User: The target is 2,3-bisphosphoglycerate-dependent phosphoglycerate mutase from Alphaproteobacteria.

Target sequence: MTEIALIRHGPTDWNGEHRLQGRTDRPLSAEGCEEVAKWRVPDAYRVFRWVSSPLSRAQQTAEILSLEITQLDPAIIEMDWGAWEGHTRSELEEIYGDEISIRAAKGLDLRPHGGESPRDVRDRVAAWAREIAATGQPTGAVCHQGIIRAALSLATGWSMVGKPPEKMNWASVHIFEADSDGGFAIEALNVPLTENGGNNGT

Starting minibinder: MAKYKKYTLEDIKDIIDDFEDDDSLAGGYQDIGRIAALLAGVFEELMDEEDKKIVKEVRKYLEKKPFAKDFLEKNYKKLLNQ

The two are predicted to dock like this:
Amino acid sequence: MTEIALIRHGPTDWNGEHRLQGRTDRPLSAEGCEEVAKWRVPDAYRVFRWVSSPLSRAQQTAEILSLEITQLDPAIIEMDWGAWEGHTRSELEEIYGDEISIRAAKGLDLRPHGGESPRDVRDRVAAWAREIAATGQPTGAVCHQGIIRAALSLATGWSMVGKPPEKMNWASVHIFEADSDGGFAIEALNVPLTENGGNNGT
Amino acid sequence: MAKYKKYTLEDIKDIIDDFEDDDSLAGGYQDIGRIAALLAGVFEELMDEEDKKIVKEVRKYLEKKPFAKDFLEKNYKKLLNQ
Repeated sequence: MTEIALIRHGPTDWNGEHRLQGRTDRPLSAEGCEEVAKWRVPDAYRVFRWVSSPLSRAQQTAEILSLEITQLDPAIIEMDWGAWEGHTRSELEEIYGDEISIRAAKGLDLRPHGGESPRDVRDRVAAWAREIAATGQPTGAVCHQGIIRAALSLATGWSMVGKPPEKMNWASVHIFEADSDGGFAIEALNVPLTENGGNNGT
Repeated sequence: MAKYKKYTLEDIKDIIDDFEDDDSLAGGYQDIGRIAALLAGVFEELMDEEDKKIVKEVRKYLEKKPFAKDFLEKNYKKLLNQ
């Protein structure tokens, strides 16, 4: 088993506005940069090999965290939300009516027009995790909520219908274990990045 | 008529937090409509006294969650007009 550490990027302006971002490349807000500046990756995980999503918000987060990024990896780019990008959930309800609730109820098979499903994301995360495990190198990634939720689904069998099996705290690092045969499991969720949350937790 | 599902206060808080802090439509989003129905009193005839206390606590909790509060208020007004 090879350890994989996942960190969601810091806040953007669209996070504050509750707008779906997906592949739309929003940078960290000024407030988001200040928030990430308070984060510290625990020493146990700083020593991992670190990669980043190619989106600006992930790269900026890694830079502020002073992580030496060895690769920009498209396998951990956010879900493509297609035509829904830039909208709030309320705006989508106004535009599409009950269709939004019907599609959301499909969980892993929800698909925005012109985009990916969470299942598509989970499949590319699973393939990526097998590649990491084949190297035997403990690896950290600065990535996105959709990637981490996909990892949770992969580890637990969660269909993305109903609430997650574990509450996810987004100012945290989440630790998984992978093997080259497709095994994938939770090691530790919600390891705090914040000063008072035990920045040296394992 | 919407199907009644019994939630704990902790489950409801987790769903609200996921909705407030999460920019995904998968997962807890499907449960938001049922929370709206609960707050609108759609299931009132099925609720015991503990359920009614939970609804009261949820309304207090939503004062700290402006995005979720606004969404739920819009949603349960829609349910009341059915």

Advisor: All structures and binding effects discussed here come from predictions rather than measurements.

User: The first step is Y29F. Binder Tyr29, in helix 2, rests against the target's Arg89, Ile100 and Ala104 and hydrogen-bonds to Glu93. What happens?

Advisor: The variant is predicted to bind more weakly, so the start remains the reference, meaning the best design so far. No reliable pose emerges, but since phenylalanine keeps the ring, the missing hydroxyl is the likely cause.

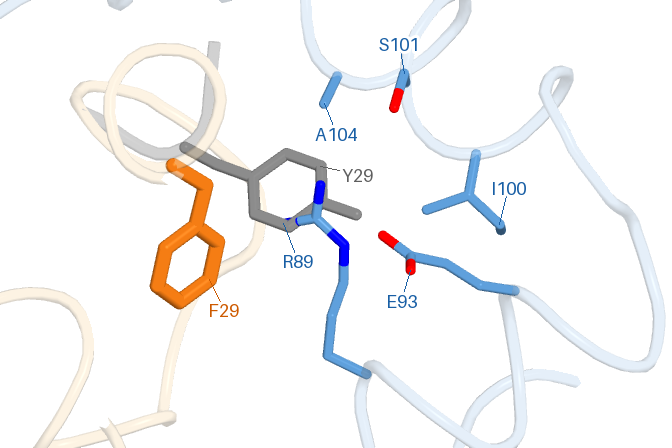
Y29F near target Arg89, Glu93, Ile100 and Ala104, with the old side chain gray, the new one orange and target residues blue. Each close-up shows one of several predicted models, with close polar atoms joined by dashes; some don't hold up in repeat predictions, and the text doesn't count them.

User: What about D14P? Binder Asp14, in helix 1, touches target Lys167.

Advisor: This design is predicted to bind far more weakly, and its placement is uncertain. Proline lacks the amide hydrogen a helix relies on, so it probably distorts helix 1.

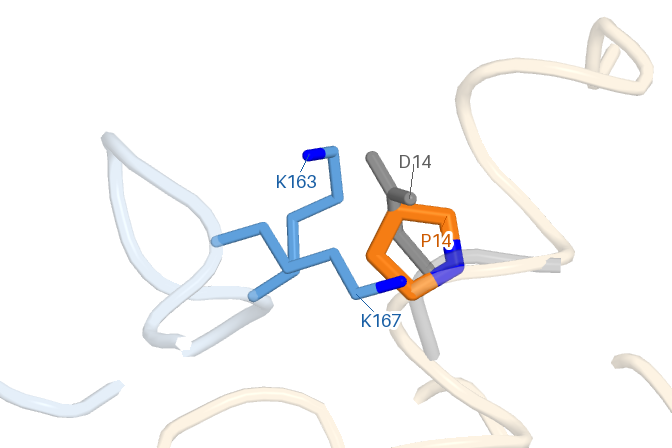
D14P laid onto the earlier pose, beside target Lys163 and Lys167.

User: F67E replaces a helix 5 phenylalanine lying against target His18. How does it fare?

Advisor: It is predicted to bind more weakly and has no dependable pose. A charged carboxylate may be a poor substitute for an aromatic ring against histidine.

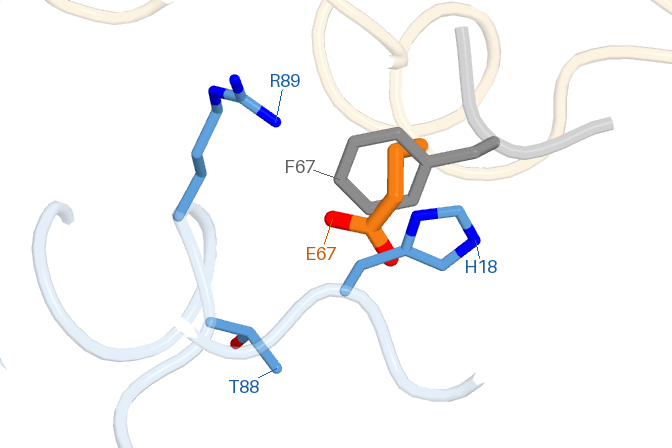
F67E with target His18, Thr88 and Arg89.

User: And E20G? Binder Glu20, in helix 1, hydrogen-bonds through its backbone to target His18.

Advisor: Predicted binding is weaker, with no clear bound arrangement. Glycine could make the same backbone bond, so its flexibility may be loosening the end of the helix.

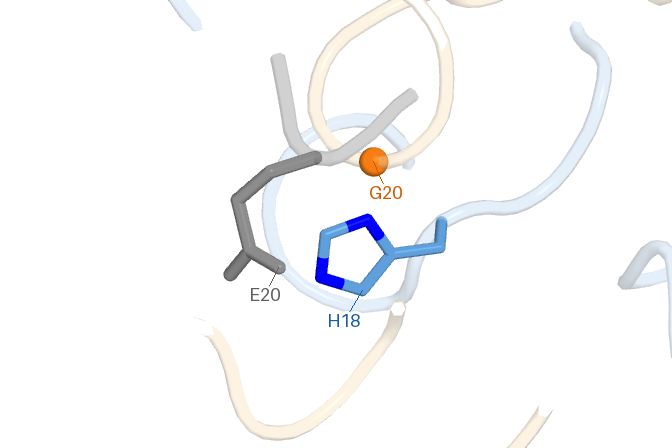
E20G beside target His18.

User: Next is D22S, in the loop after helix 1. Binder Asp22 forms a salt bridge with target Arg149, touches and hydrogen-bonds to Gln145, and bonds through its backbone to Arg89.

Advisor: This variant is predicted to bind more tightly and becomes the reference. Ser22 gives up the salt bridge but keeps the hydrogen bonds and adds one to target Arg89, while binder Asp23 settles against Gln145. A small, neutral side chain may fit this acidic stretch of the binder better.

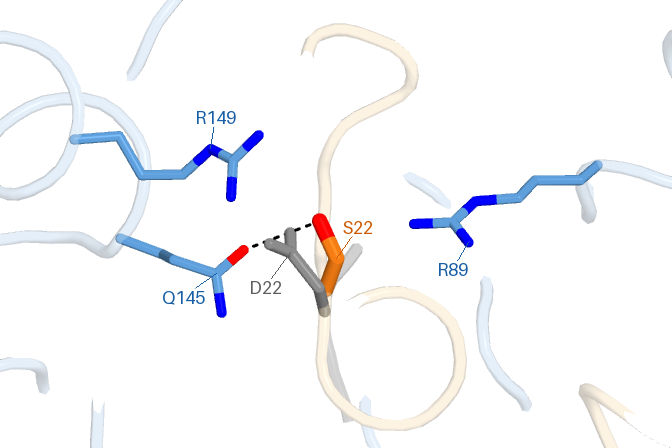
D22S among target Arg89, Gln145 and Arg149.

User: What does F67E do with Ser22 in place? Binder Phe67 still touches target His18.

Advisor: Again the mutant is predicted to bind more weakly. Glu67 reaches His18, but target Arg89 loses its contact with binder Phe71 and its backbone bond from Ser22. The ring at 67 may help position its neighbors.

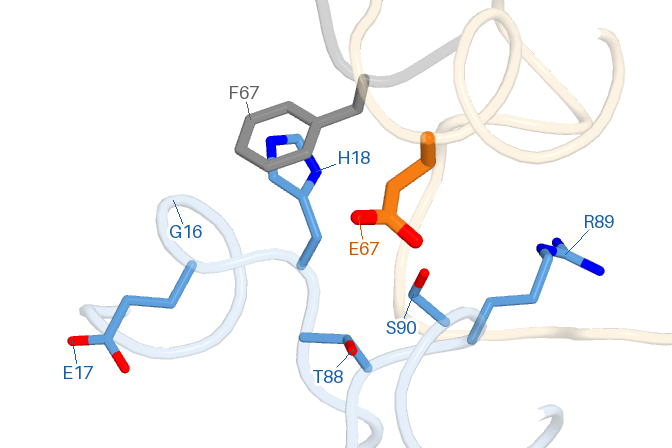
F67E with target Glu17, His18, Arg89 and Ser90.

User: This step pairs D18W with S24F. Binder Asp18, in helix 1, makes a salt bridge with target Arg149 and touches Pro164. Binder Ser24, in the loop, touches target Trp81 and bonds through its backbone to Arg89.

Advisor: The pair is predicted to bind much more weakly and cannot be placed reliably. The bulky rings may crowd the interface, though neither can be blamed alone.

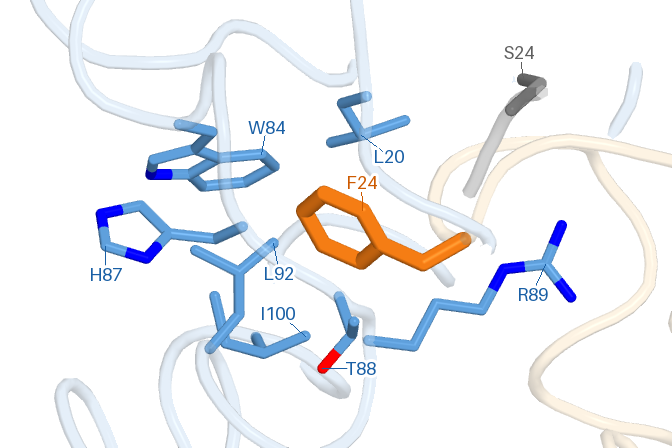
S24F laid onto the earlier pose, near target Leu20, Trp84 and Arg89.

User: How about D18S with S24D, replacing those same residues?

Advisor: This combination is predicted to bind more weakly than the reference. Ser18 has no stable contact, and Asp24 takes over the salt bridge to target Arg149. The binder shifts, and helix 1 loses packing against target Lys163 and Lys167, suggesting that the acid's location matters.

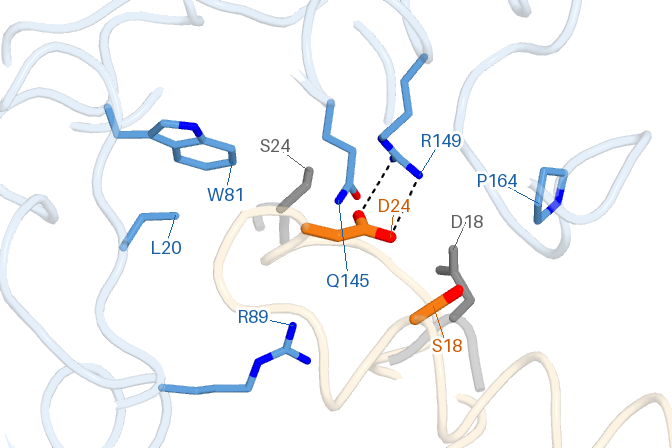
S24D and D18S with target Trp81, Arg89, Arg149 and Pro164.

User: L25A changes the loop leucine nestled against target Trp81, Trp84 and Arg89. What follows?

Advisor: Binding is predicted to be far weaker, with no trustworthy pose. Alanine is probably too short to fill this aromatic pocket.

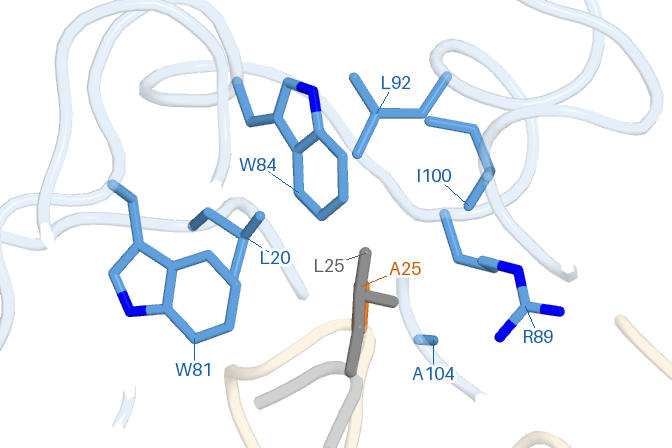
L25A among target Leu20, Trp81, Trp84 and Arg89.

User: And F71Y? Binder Phe71, in helix 5, lies against target Arg89 and Glu93.

Advisor: The design is predicted to bind more tightly, so F71Y joins D22S in the reference. Tyr71 keeps the packing and adds a hydrogen bond to Glu93. That apparently outweighs the loss of backbone bonds from binder Phe19 and Ser22 to target Arg89, and of Ser22's bond to Gln145.

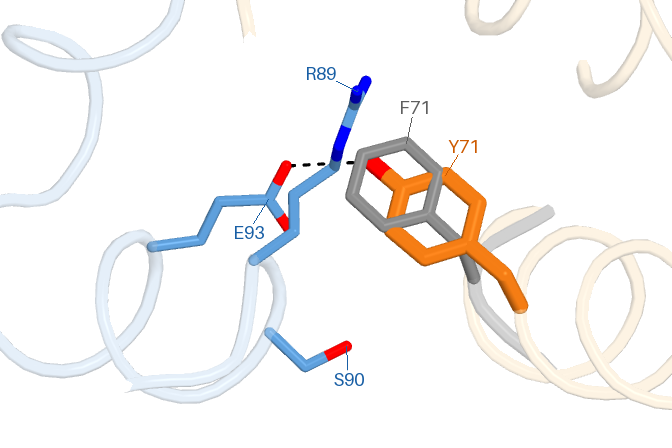
F71Y beside target Arg89, Ser90 and Glu93.

User: G33L and R34N come together in helix 2, where neither original residue steadily contacts the target. What is the result?

Advisor: The double mutant is predicted to bind more tightly, and both mutations carry forward. Neither new residue makes a steady contact, but binder Gly28 gains a backbone-to-backbone hydrogen bond with target Val161. The effect may be indirect, through the seating of helix 2 and the preceding loop, and cannot be assigned to either mutation.

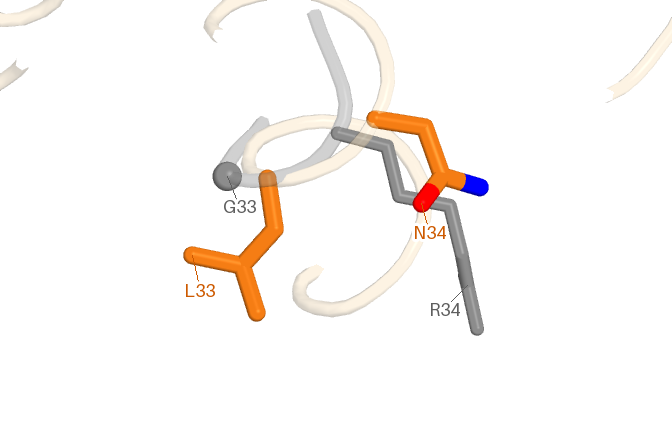
G33L and R34N, with no target residue close enough to draw.

User: What about K78N, in helix 5? In the reference, binder Lys78 has no lasting target contact.

Advisor: Predicted binding is about the same, and the reference stays. Asn78 has no stable partner either, which may explain the tolerance, although binder Glu20 loses its bond to target His18.

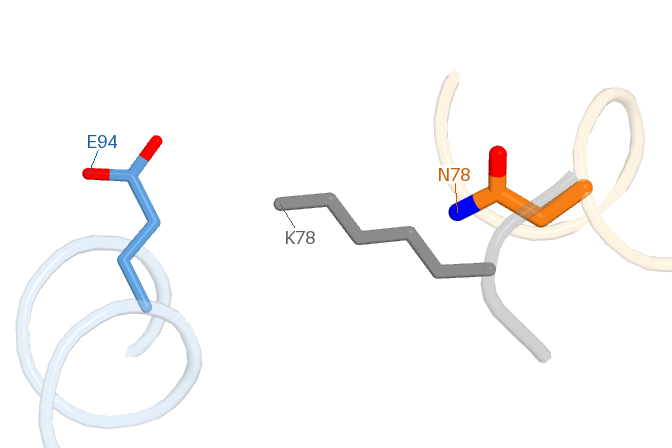
K78N near target Glu94.

User: Next come L25M and G27N, both in the loop. Binder Leu25 now touches target Leu20, Trp81, Trp84 and Arg89, while binder Gly27 pairs with the backbone of target Met160.

Advisor: This variant is predicted to bind far more weakly. Met25 keeps the pocket contacts, but Asn27 bonds to target Arg89 instead of Met160, and binder Gly28 loses its bond to Val161. Disrupted backbone pairing is a plausible cause, though methionine may contribute.

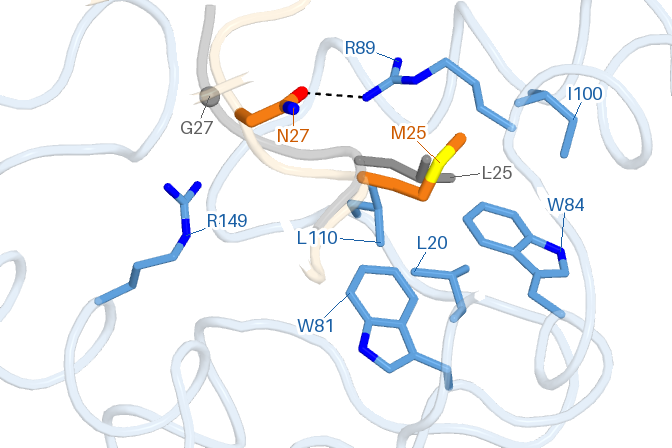
L25M and G27N with target Leu20, Trp81, Trp84 and Arg89.

User: Q82R alters the binder's C-terminal glutamine, which has no steady partner on the target. Any effect?

Advisor: Binding is predicted to be essentially unchanged, so the mutation is not kept. Arg82 only grazes target Asp98, probably too loosely for the opposite charges to help.

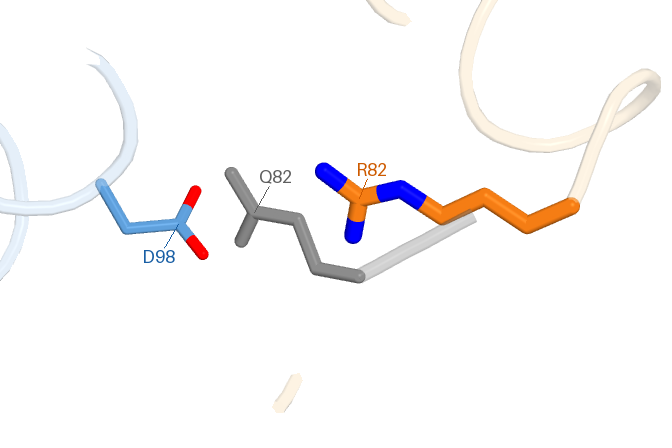
Q82R near target Asp98, with the old binder laid onto the new pose.

User: What of A26M with F67S? Binder Ala26, in the loop, touches target Gly107 and Met160 and bonds through its backbone to Arg149. Binder Phe67 lies against target His18.

Advisor: Much weaker binding is predicted. Met26 reaches target Trp81 and Pro118, and Ser67 hydrogen-bonds to His18, but binder Asp18 and Gly28 lose contacts with target Pro164 and Val161, respectively. Methionine may displace the loop, and losing the ring at 67 may add to the cost.

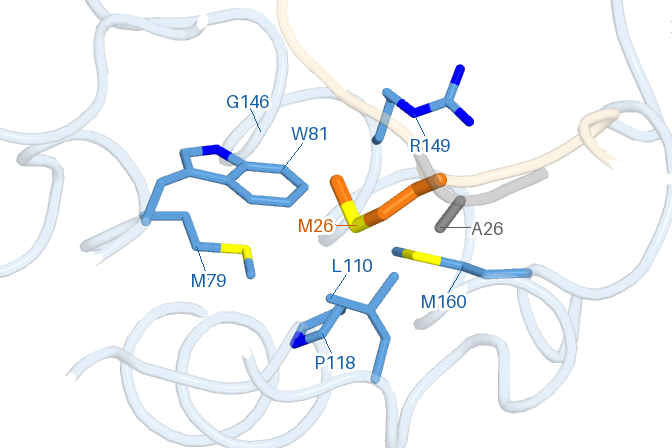
A26M among target Trp81, Pro118, Arg149 and Met160.

User: E20Y returns to binder Glu20 and its backbone bond to target His18. How does tyrosine do?

Advisor: The variant is predicted to bind more weakly. Tyr20 keeps the bond and leans on His18, while binder Asp17 loses packing against target Lys167. The contacts offer no clear explanation, but glutamate may support helix 1 better than either tyrosine or glycine.

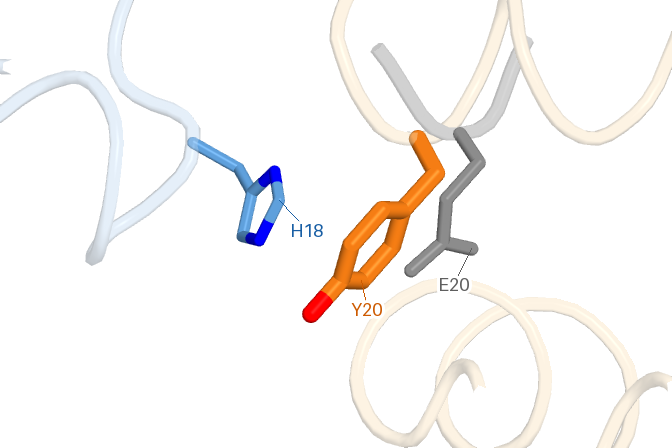
E20Y beside target His18.

User: And L25V, in the pocket formed by target Leu20, Trp81, Trp84 and Arg89?

Advisor: It is predicted to bind about as tightly, and the reference keeps leucine. Val25 holds both tryptophans and trades Leu20 and Arg89 for target Leu110. Unlike alanine, it seems to supply enough hydrophobic bulk.

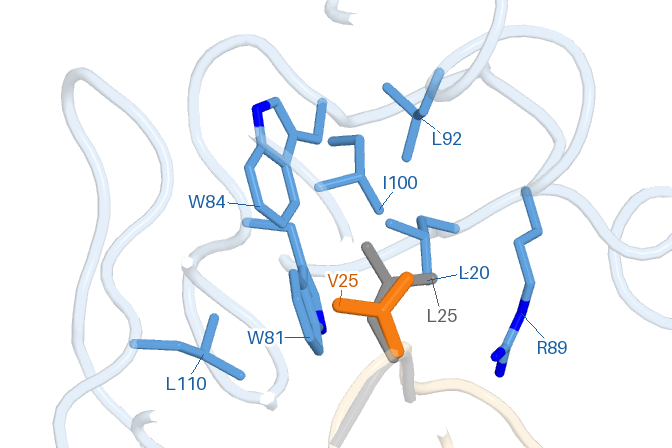
L25V with target Leu20, Trp81, Trp84 and Leu110.

User: F67V and Y71R both change helix 5. Binder Phe67 touches target His18, while binder Tyr71 rests against target Arg89 and Glu93, hydrogen-bonding to the latter.

Advisor: This design is predicted to bind far more weakly. Val67 still touches His18, but Arg71 loses Glu93 and puts a positive charge beside Arg89. The binder shifts, and its Asp18 loses the salt bridge to target Arg149. Repulsion and the loss of both rings may all contribute.

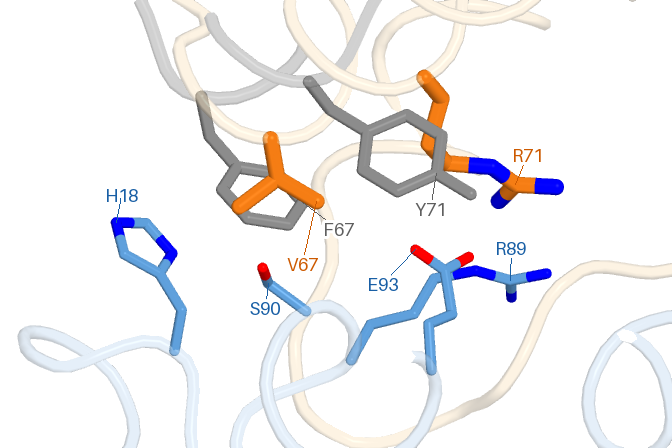
Y71R and F67V with target His18, Arg89 and Glu93.

User: Which design is best overall?

Advisor: The one carrying D22S, G33L, R34N and F71Y, which is predicted to bind far more tightly than the start and has a confidently modelled interface.

Its sequence: MAKYKKYTLEDIKDIIDDFEDSDSLAGGYQDILNIAALLAGVFEELMDEEDKKIVKEVRKYLEKKPFAKDYLEKNYKKLLNQ

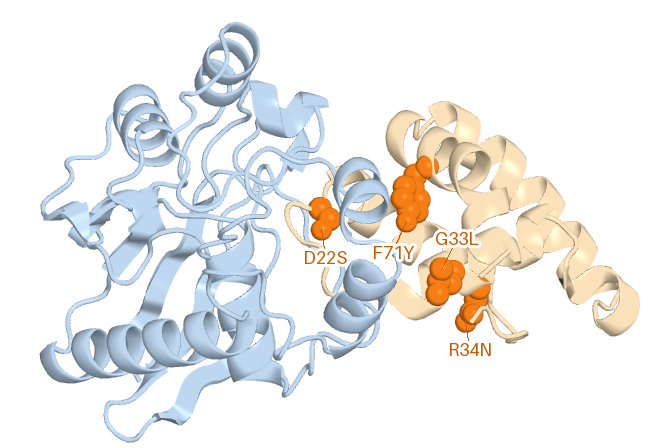
The final complex, with the target pale blue, the binder pale orange and side chains that differ from the start as orange spheres.

User: What does this target want from a binder?

Advisor: The predictions favor a closely fitting loop: serine at 22, leucine or valine at 25 against target Trp81 and Trp84, and small residues at 26 to 28, where the glycines pair with the target backbone from Met160 to Gly162. Binder Asp17, Asp18 and Asp23 form salt bridges with target Lys167, Arg149 and Arg8, respectively.

Around the loop, they favor binder Phe67 against target His18, and tyrosines at 29 and 71 against target Arg89, with Tyr71 bonding to target Glu93. Binder Leu33 and Asn34 help as a pair, apparently indirectly.

They disfavor proline at 14, glycine or tyrosine at 20, alanine at 25 and glutamate at 67. Paired mutations also suggest avoiding extra bulk at 18, 24, 26 and 27, and positive charge beside target Arg89.